# Interface swaps in a minibinder against a putative pterin-4-alpha-carbinolamine dehydratase

The target is a putative pterin-4-alpha-carbinolamine dehydratase.

Target sequence: MENKLLSSQEIQELRKSLPTWEEAEGKLVKRFKFTNFIEAFGFMTKIAIISESLSHHPEWTNIYSEVIIRLSTHDMGGITMLDYKLAKAIDAIKYE

Starting binder sequence: SLYRFSRAELEEMRQVAIGVAREYAEENYPDPRKRRRWFRRARNIINQVFDQALRYLARGDQAGINRALSEFQYKLRFAFRDV

Predicted starting complex, target first:
């Protein structure tokens, strides 16, 4: 089950492929900075569409041109394979 | 947030969102019928959100604009119905 809670050991192993993501307070966290708000909005729109395609949604904070993404599975109280899958999909977004 | 949206900014955001949706459809739906159906649904949702944001702008209600934009992700789930 992709929504099964991951052990600390499983998270550590999966994070080897997510080197730019941090683990904090039971969540996968990544900060993104853009030149302006419009580019940040475009990025958030891509994530919104991908999140719907996976039926799994991030917690995010947008402050002007900065976006902070936090991933966890609230119903499970921690990080699941769904969070890993969404993190990988987010990293694949082209936004340079 | 004290950020104030202008009409020009909201229209630019609308076009950005439509462009993102078009790229997603092209990359994820090789069947032209499914691609057109998904994109039409996504575009309609985007237009609903930005039409609502523009109505709030006309009233000077910046908090309303933020609420309309925050509903965007939830409304997008309807683009994926039967796909």

All structures, and all gains, losses and neutral effects reported here, are computational estimates rather than measurements.

## 1. Y24L+F72Y+Q73M

Y24L+F72Y+Q73M likely strongly disfavors complex formation relative to the starting design. Originally, binder Tyr24 rests on target Ile49, binder Phe72 on target Phe41 and Thr45, and binder Gln73 on target Ala48, His57 and Trp60. The mutant cannot be placed reliably, so its contacts are unknown and no single swap can be blamed.

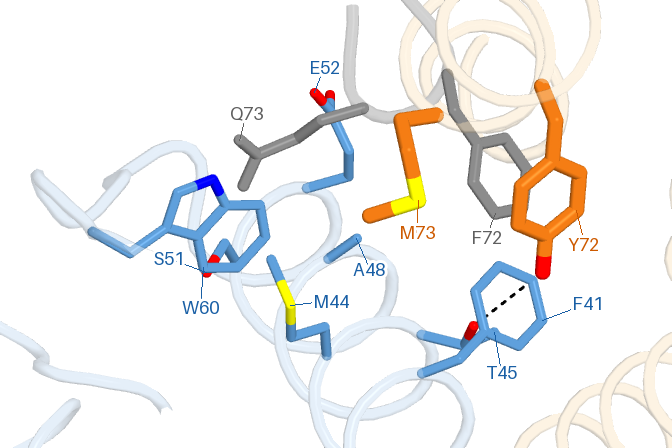
Q73M and F72Y near target Phe41, Thr45, Ala48 and Trp60, with old side chains gray, new ones orange and target residues blue. In every panel, a dashed line is a polar contact in that particular model; a bond that most other predictions lack is treated as absent in the text.

## 2. Y24Q

Checked in silico, Y24Q looks like a large downgrade. Binder Gln24 still meets target Ile49, but binder Ala17 loses target Phe41, and binder Gln73 loses target His57. A flexible, polar amide probably covers the hydrophobic isoleucine less well than an aromatic ring does.

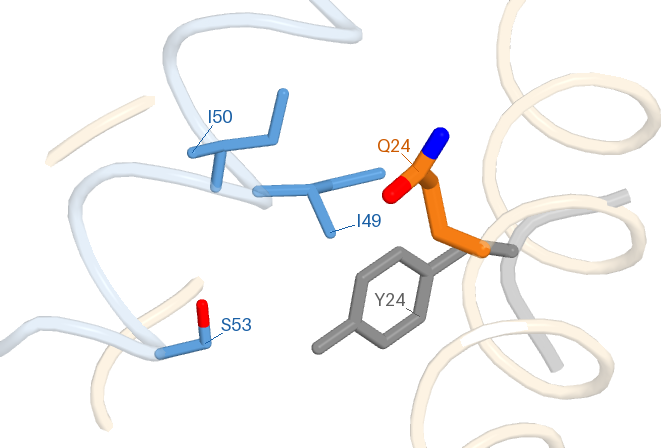
Y24Q beside target Ile49, Ile50 and Ser53.

## 3. Q73F

The Q73F mutant is predicted to be a better binder than the starting design. On the binder's third helix, Phe73 keeps target Ala48 and Trp60, gives up His57, and adds Phe41, Met44 and Thr45. The ring plausibly suits this largely nonpolar patch better than an amide, even though binder Leu76 loses target Ala48. Q73F is carried forward.

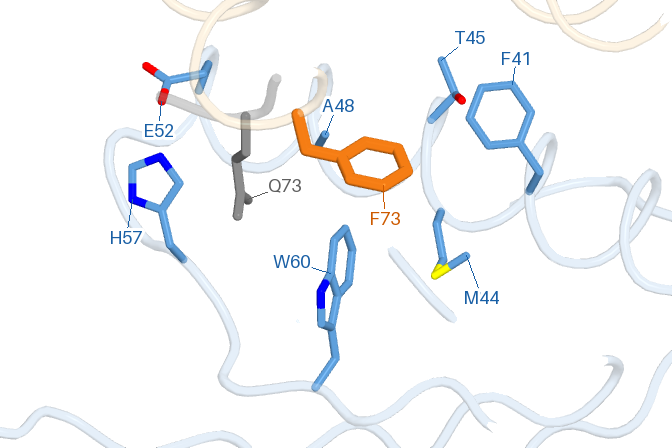
Q73F among target Phe41, Met44, Thr45, Ala48 and Trp60.

## 4. V20T

V20T likely disfavors complex formation relative to the Q73F design. On the binder's first helix, Thr20 contacts target Thr45 and Lys46 as valine does, while binder Ala17 loses target Phe41. Threonine trades a methyl for a hydroxyl, which may be costly to bury without a hydrogen-bond partner.

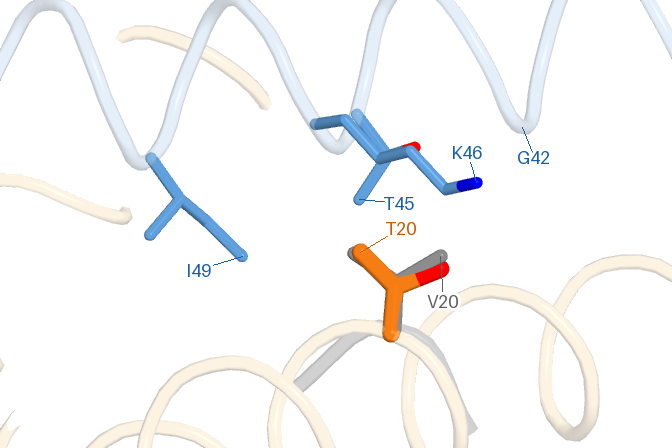
V20T beside target Thr45 and Lys46.

## 5. E12Q+W38F+F73Q

In silico, E12Q+W38F+F73Q looks like a major downgrade. Binder Gln12 retains target Ile38, but the smaller ring at binder position 38, on the second helix, loses target Ile49. Binder Gln73 holds only target Trp60. Reversing the favorable Q73F swap probably accounts for part of the decline.

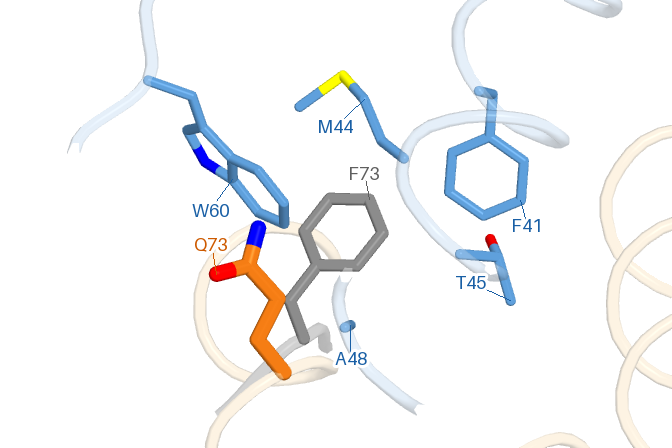
F73Q with target Phe41, Met44 and Trp60.

## 6. E9Q+F73L+F80L

The E9Q+F73L+F80L mutant is predicted to bind far worse than the best design so far. Binder position 9 remains marginal against target Ile38. Binder Leu73 keeps only target Met44 and Trp60, while binder Leu80 merely grazes target Ile49 and Glu52 and loses Ser53. Binder Arg77 shifts from target Glu52 to Ala48 and His57, and binder Leu76 gains target Ile49. The leucines cover less of the target than the rings do, suggesting that hydrophobicity alone is insufficient.

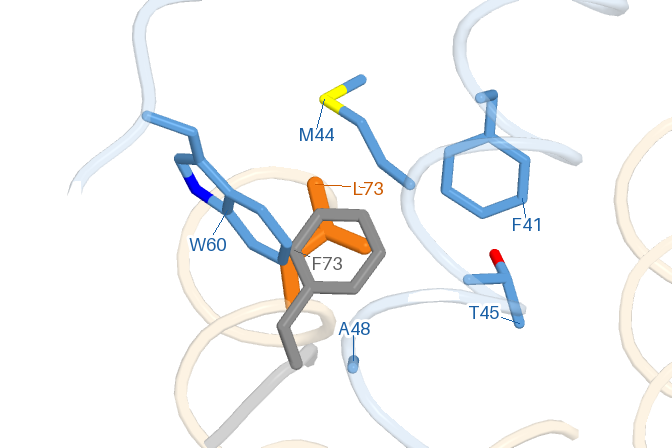
F73L with target Phe41, Met44 and Trp60.

## 7. Y3V+E23Y+F73S

Y3V+E23Y+F73S likely disfavors complex formation by a wide margin. Beforehand, binder Tyr3 lies against target Phe37 and Tyr64, and binder Glu23 brushes target Lys46. Removing the rings at binder positions 3 and 73 could sacrifice nonpolar packing, but no dependable arrangement emerges to confirm this.

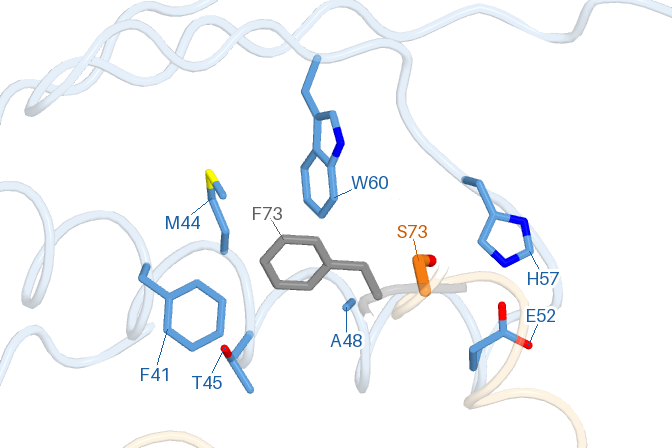
F73S near target Phe41, Met44, Ala48 and Trp60.

## 8. F5D+V16Q+F80Y

Evaluated computationally, F5D+V16Q+F80Y looks like a steep downgrade. Binder Tyr80 gains a hydrogen bond to the backbone of target Ile49, and binder Gln16 settles against target Gly42. However, binder positions 3 and 5 both release target Phe37, and contacts from binder Tyr3 to target Tyr64 and binder Ala17 to target Phe41 disappear. A charged aspartate may dislodge the binder's N-terminal loop from its aromatic partners, although that swap is not tested alone.

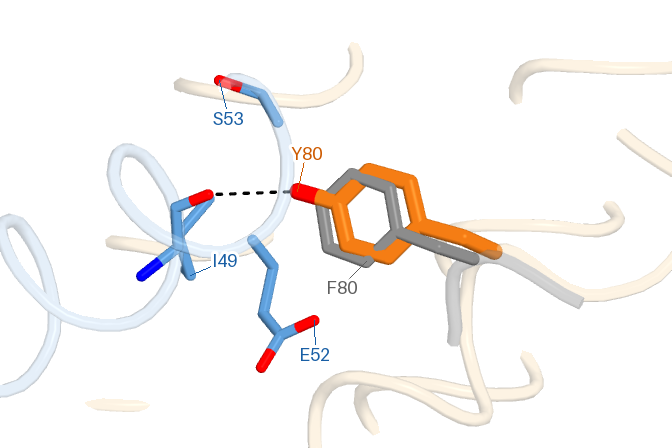
F80Y beside target Ile49, Glu52 and Ser53.

## 9. Y3I+E9V+M13Y

As modelled, Y3I+E9V+M13Y looks like a much worse binder than the best design so far. Binder Tyr13 retains methionine's partners, target Phe37, Ile38 and Phe41. Binder Val9 has no lasting contact, while binder Val16 closes on target Ile38. Binder Ile3 loses target Tyr64 and binder Phe5 loses target Phe37, so weaker loop packing may again contribute.

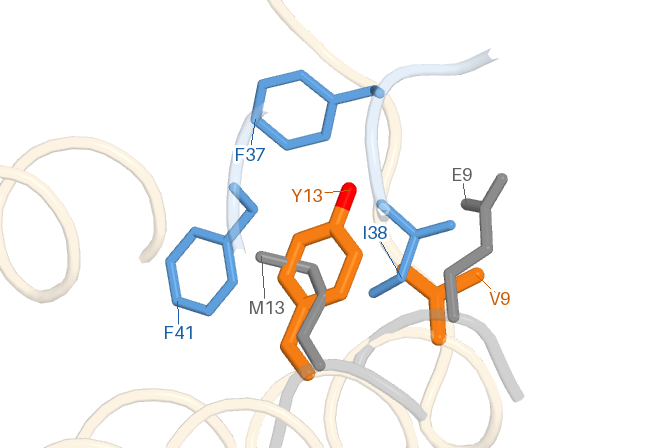
M13Y and E9V near target Phe37, Ile38 and Phe41.

## 10. F50M+F73T+R77V

F50M+F73T+R77V likely weighs heavily against complex formation. The swaps replace binder Phe50 and Phe73, which both touch target Phe41, and binder Arg77, which lies against the oppositely charged target Glu52. The mutant's placement is uncertain, so contacts cannot show which change matters.

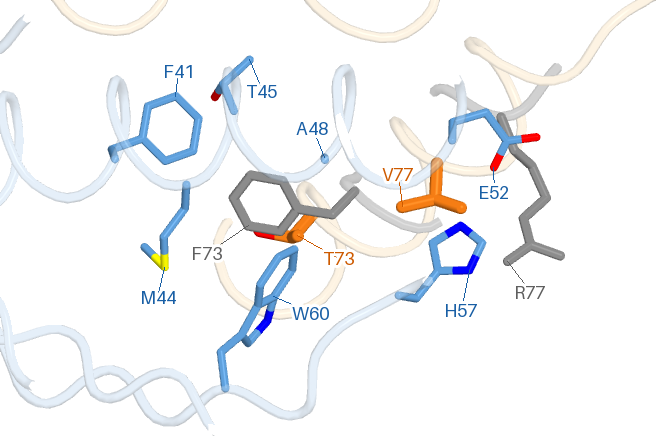
F73T and R77V near target Phe41, Glu52 and Trp60.

## 11. F72Y+F73Y+R77F

Checked in silico, F72Y+F73Y+R77F looks like a large downgrade. Binder Tyr72 keeps its packing and adds a hydrogen bond to target Thr45, but binder Tyr73 loses target Thr45 and Ala48. Binder Phe77 meets target Glu52 and His57 without arginine's positive charge. Burying hydroxyls or losing charge complementarity could outweigh the new bond.

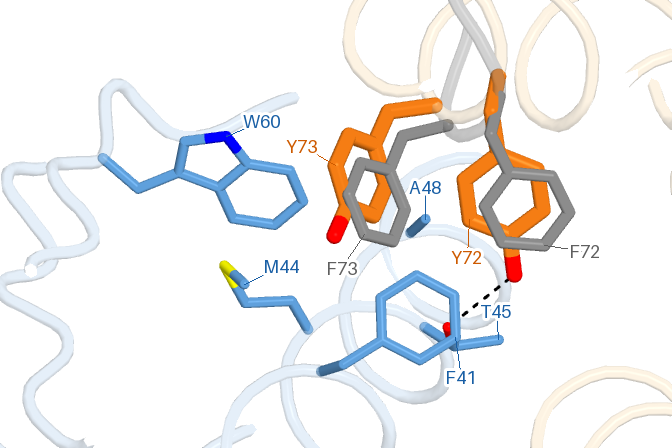
F73Y and F72Y among target Phe41, Met44, Thr45 and Trp60.

## 12. V16E+A21Q+E23D

The V16E+A21Q+E23D mutant is expected to bind far worse than the best design so far. The original contacts are light: binder Val16 skims target Ile38, Phe41 and Gly42, while binder Ala21 and Glu23 graze target Ile49 and Lys46, respectively. The mutant yields no trustworthy complex. Larger, polar side chains at binder positions 16 and 21 may fit poorly beside this nonpolar surface.

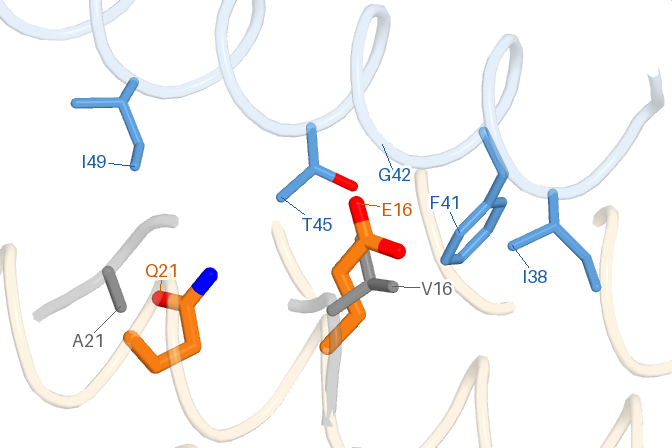
V16E and A21Q near target Ile38, Phe41, Gly42 and Ile49.

## 13. Y24F

Y24F likely leaves complex formation about unchanged. Binder Phe24 keeps target Ile49 and adds Ser53, and binder Leu76 also reaches target Ile49, without evident benefit. Together with Y24Q, this suggests that the ring matters and the hydroxyl is dispensable. The swap is not adopted at this step.

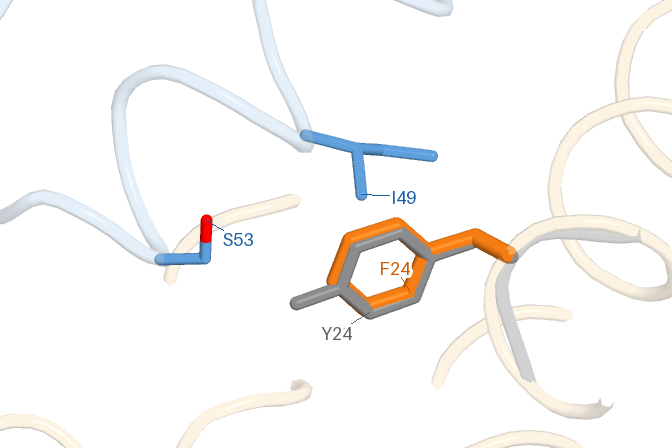
Y24F beside target Ile49 and Ser53.

## 14. E12D+M13F+R77L

By computation, E12D+M13F+R77L looks like a severe downgrade. Before the swaps, binder Glu12 touches target Ile38, binder Met13 spans target Phe37, Ile38 and Phe41, and binder Arg77 meets target Glu52. A rigid ring might fit poorly in place of flexible methionine, but the mutant has no reliable binding geometry and the cause remains open.

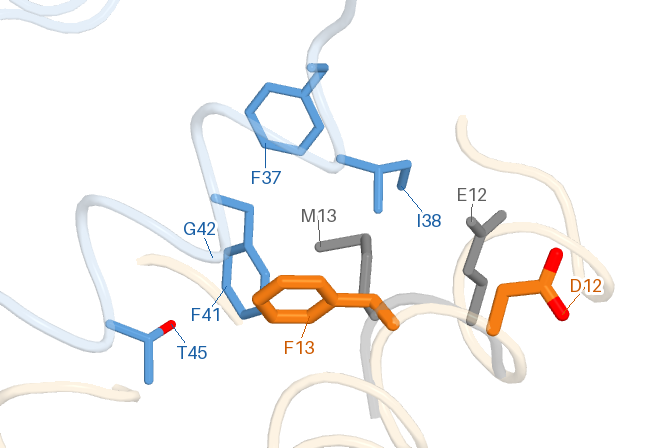
M13F and E12D, overlaid on the earlier design's pose, near target Phe37, Ile38 and Phe41.

## 15. Y3M+Y24F+V49S

The Y3M+Y24F+V49S mutant is predicted to bind better than the best design so far. Binder Met3 preserves the loop's contacts with target Phe37 and Tyr64, and binder Phe24 again adds target Ser53. Binder position 49, on the second helix, has no persistent target contact before or after. Y24F alone is neutral, which points to the other swaps or the combination, but the contacts do not explain the gain. All three swaps are carried forward.

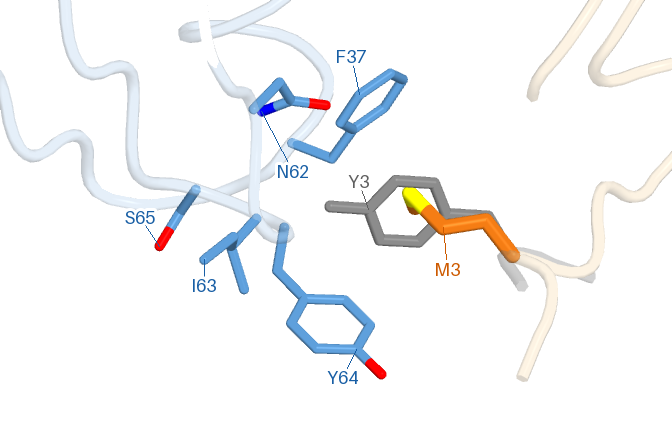
Y3M beside target Phe37 and Tyr64.

## 16. E12Q+F24R+F80V

E12Q+F24R+F80V likely strongly disfavors complex formation relative to mutant 15. The swaps alter binder Glu12, beside target Ile38, and remove binder Phe24 and Phe80, which both cover target Ile49 and Ser53. A charged arginine and a small valine are plausibly poor replacements for those rings, although the mutant's position is too uncertain to assign contacts.

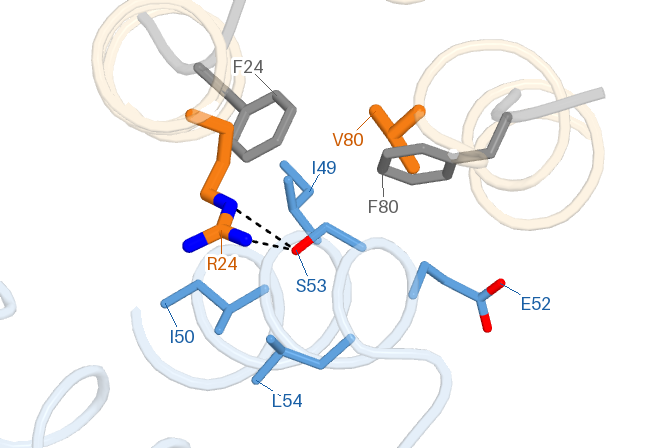
F80V and F24R near target Ile49, Glu52 and Ser53.

## Final design and target preferences

The best design overall is mutant 15, which carries Y3M+Y24F+V49S+Q73F relative to the start. It is predicted to bind better than the starting design, and its interface is modelled with confidence.

Final binder sequence: SLMRFSRAELEEMRQVAIGVAREFAEENYPDPRKRRRWFRRARNIINQSFDQALRYLARGDQAGINRALSEFFYKLRFAFRDV

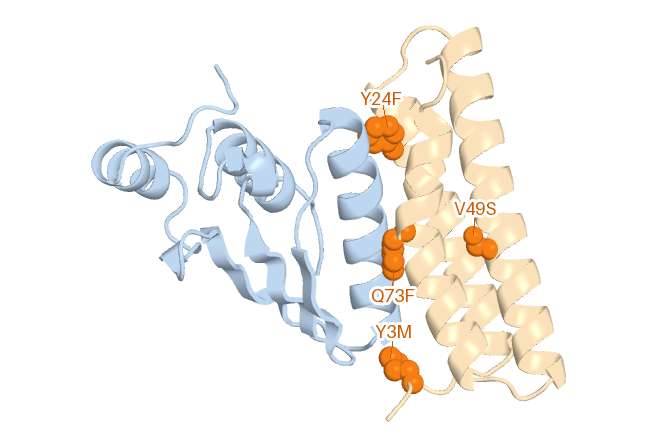
The final complex, with the target pale blue, the binder pale orange and side chains that differ from the start as orange spheres.

The predictions favor broad nonpolar coverage of the target's helical face from Phe37 to Ser53, extending to Trp60 and Tyr64. Single swaps give the clearest evidence on what the binder needs: phenylalanine at position 73, against target Phe41, Met44, Thr45, Ala48 and Trp60; an aromatic ring at 24, against target Ile49; and valine rather than threonine at 20, against target Thr45 and Lys46.

Combined swaps give more tentative support for methionine or tyrosine at binder position 3, and for keeping binder Phe5 and Met13 around target Phe37. The same holds for binder Phe50 and Phe72 on target Phe41, binder Trp38 and Phe80 on target Ile49, and binder Arg77 beside target Glu52.

The predictions generally disfavor shrinking the aromatic side chains on the binder's helices or placing polar and charged groups against the target's hydrophobic patches. Neither mutant that gains a hydrogen bond improves overall, so the favored approach is to preserve nonpolar packing first.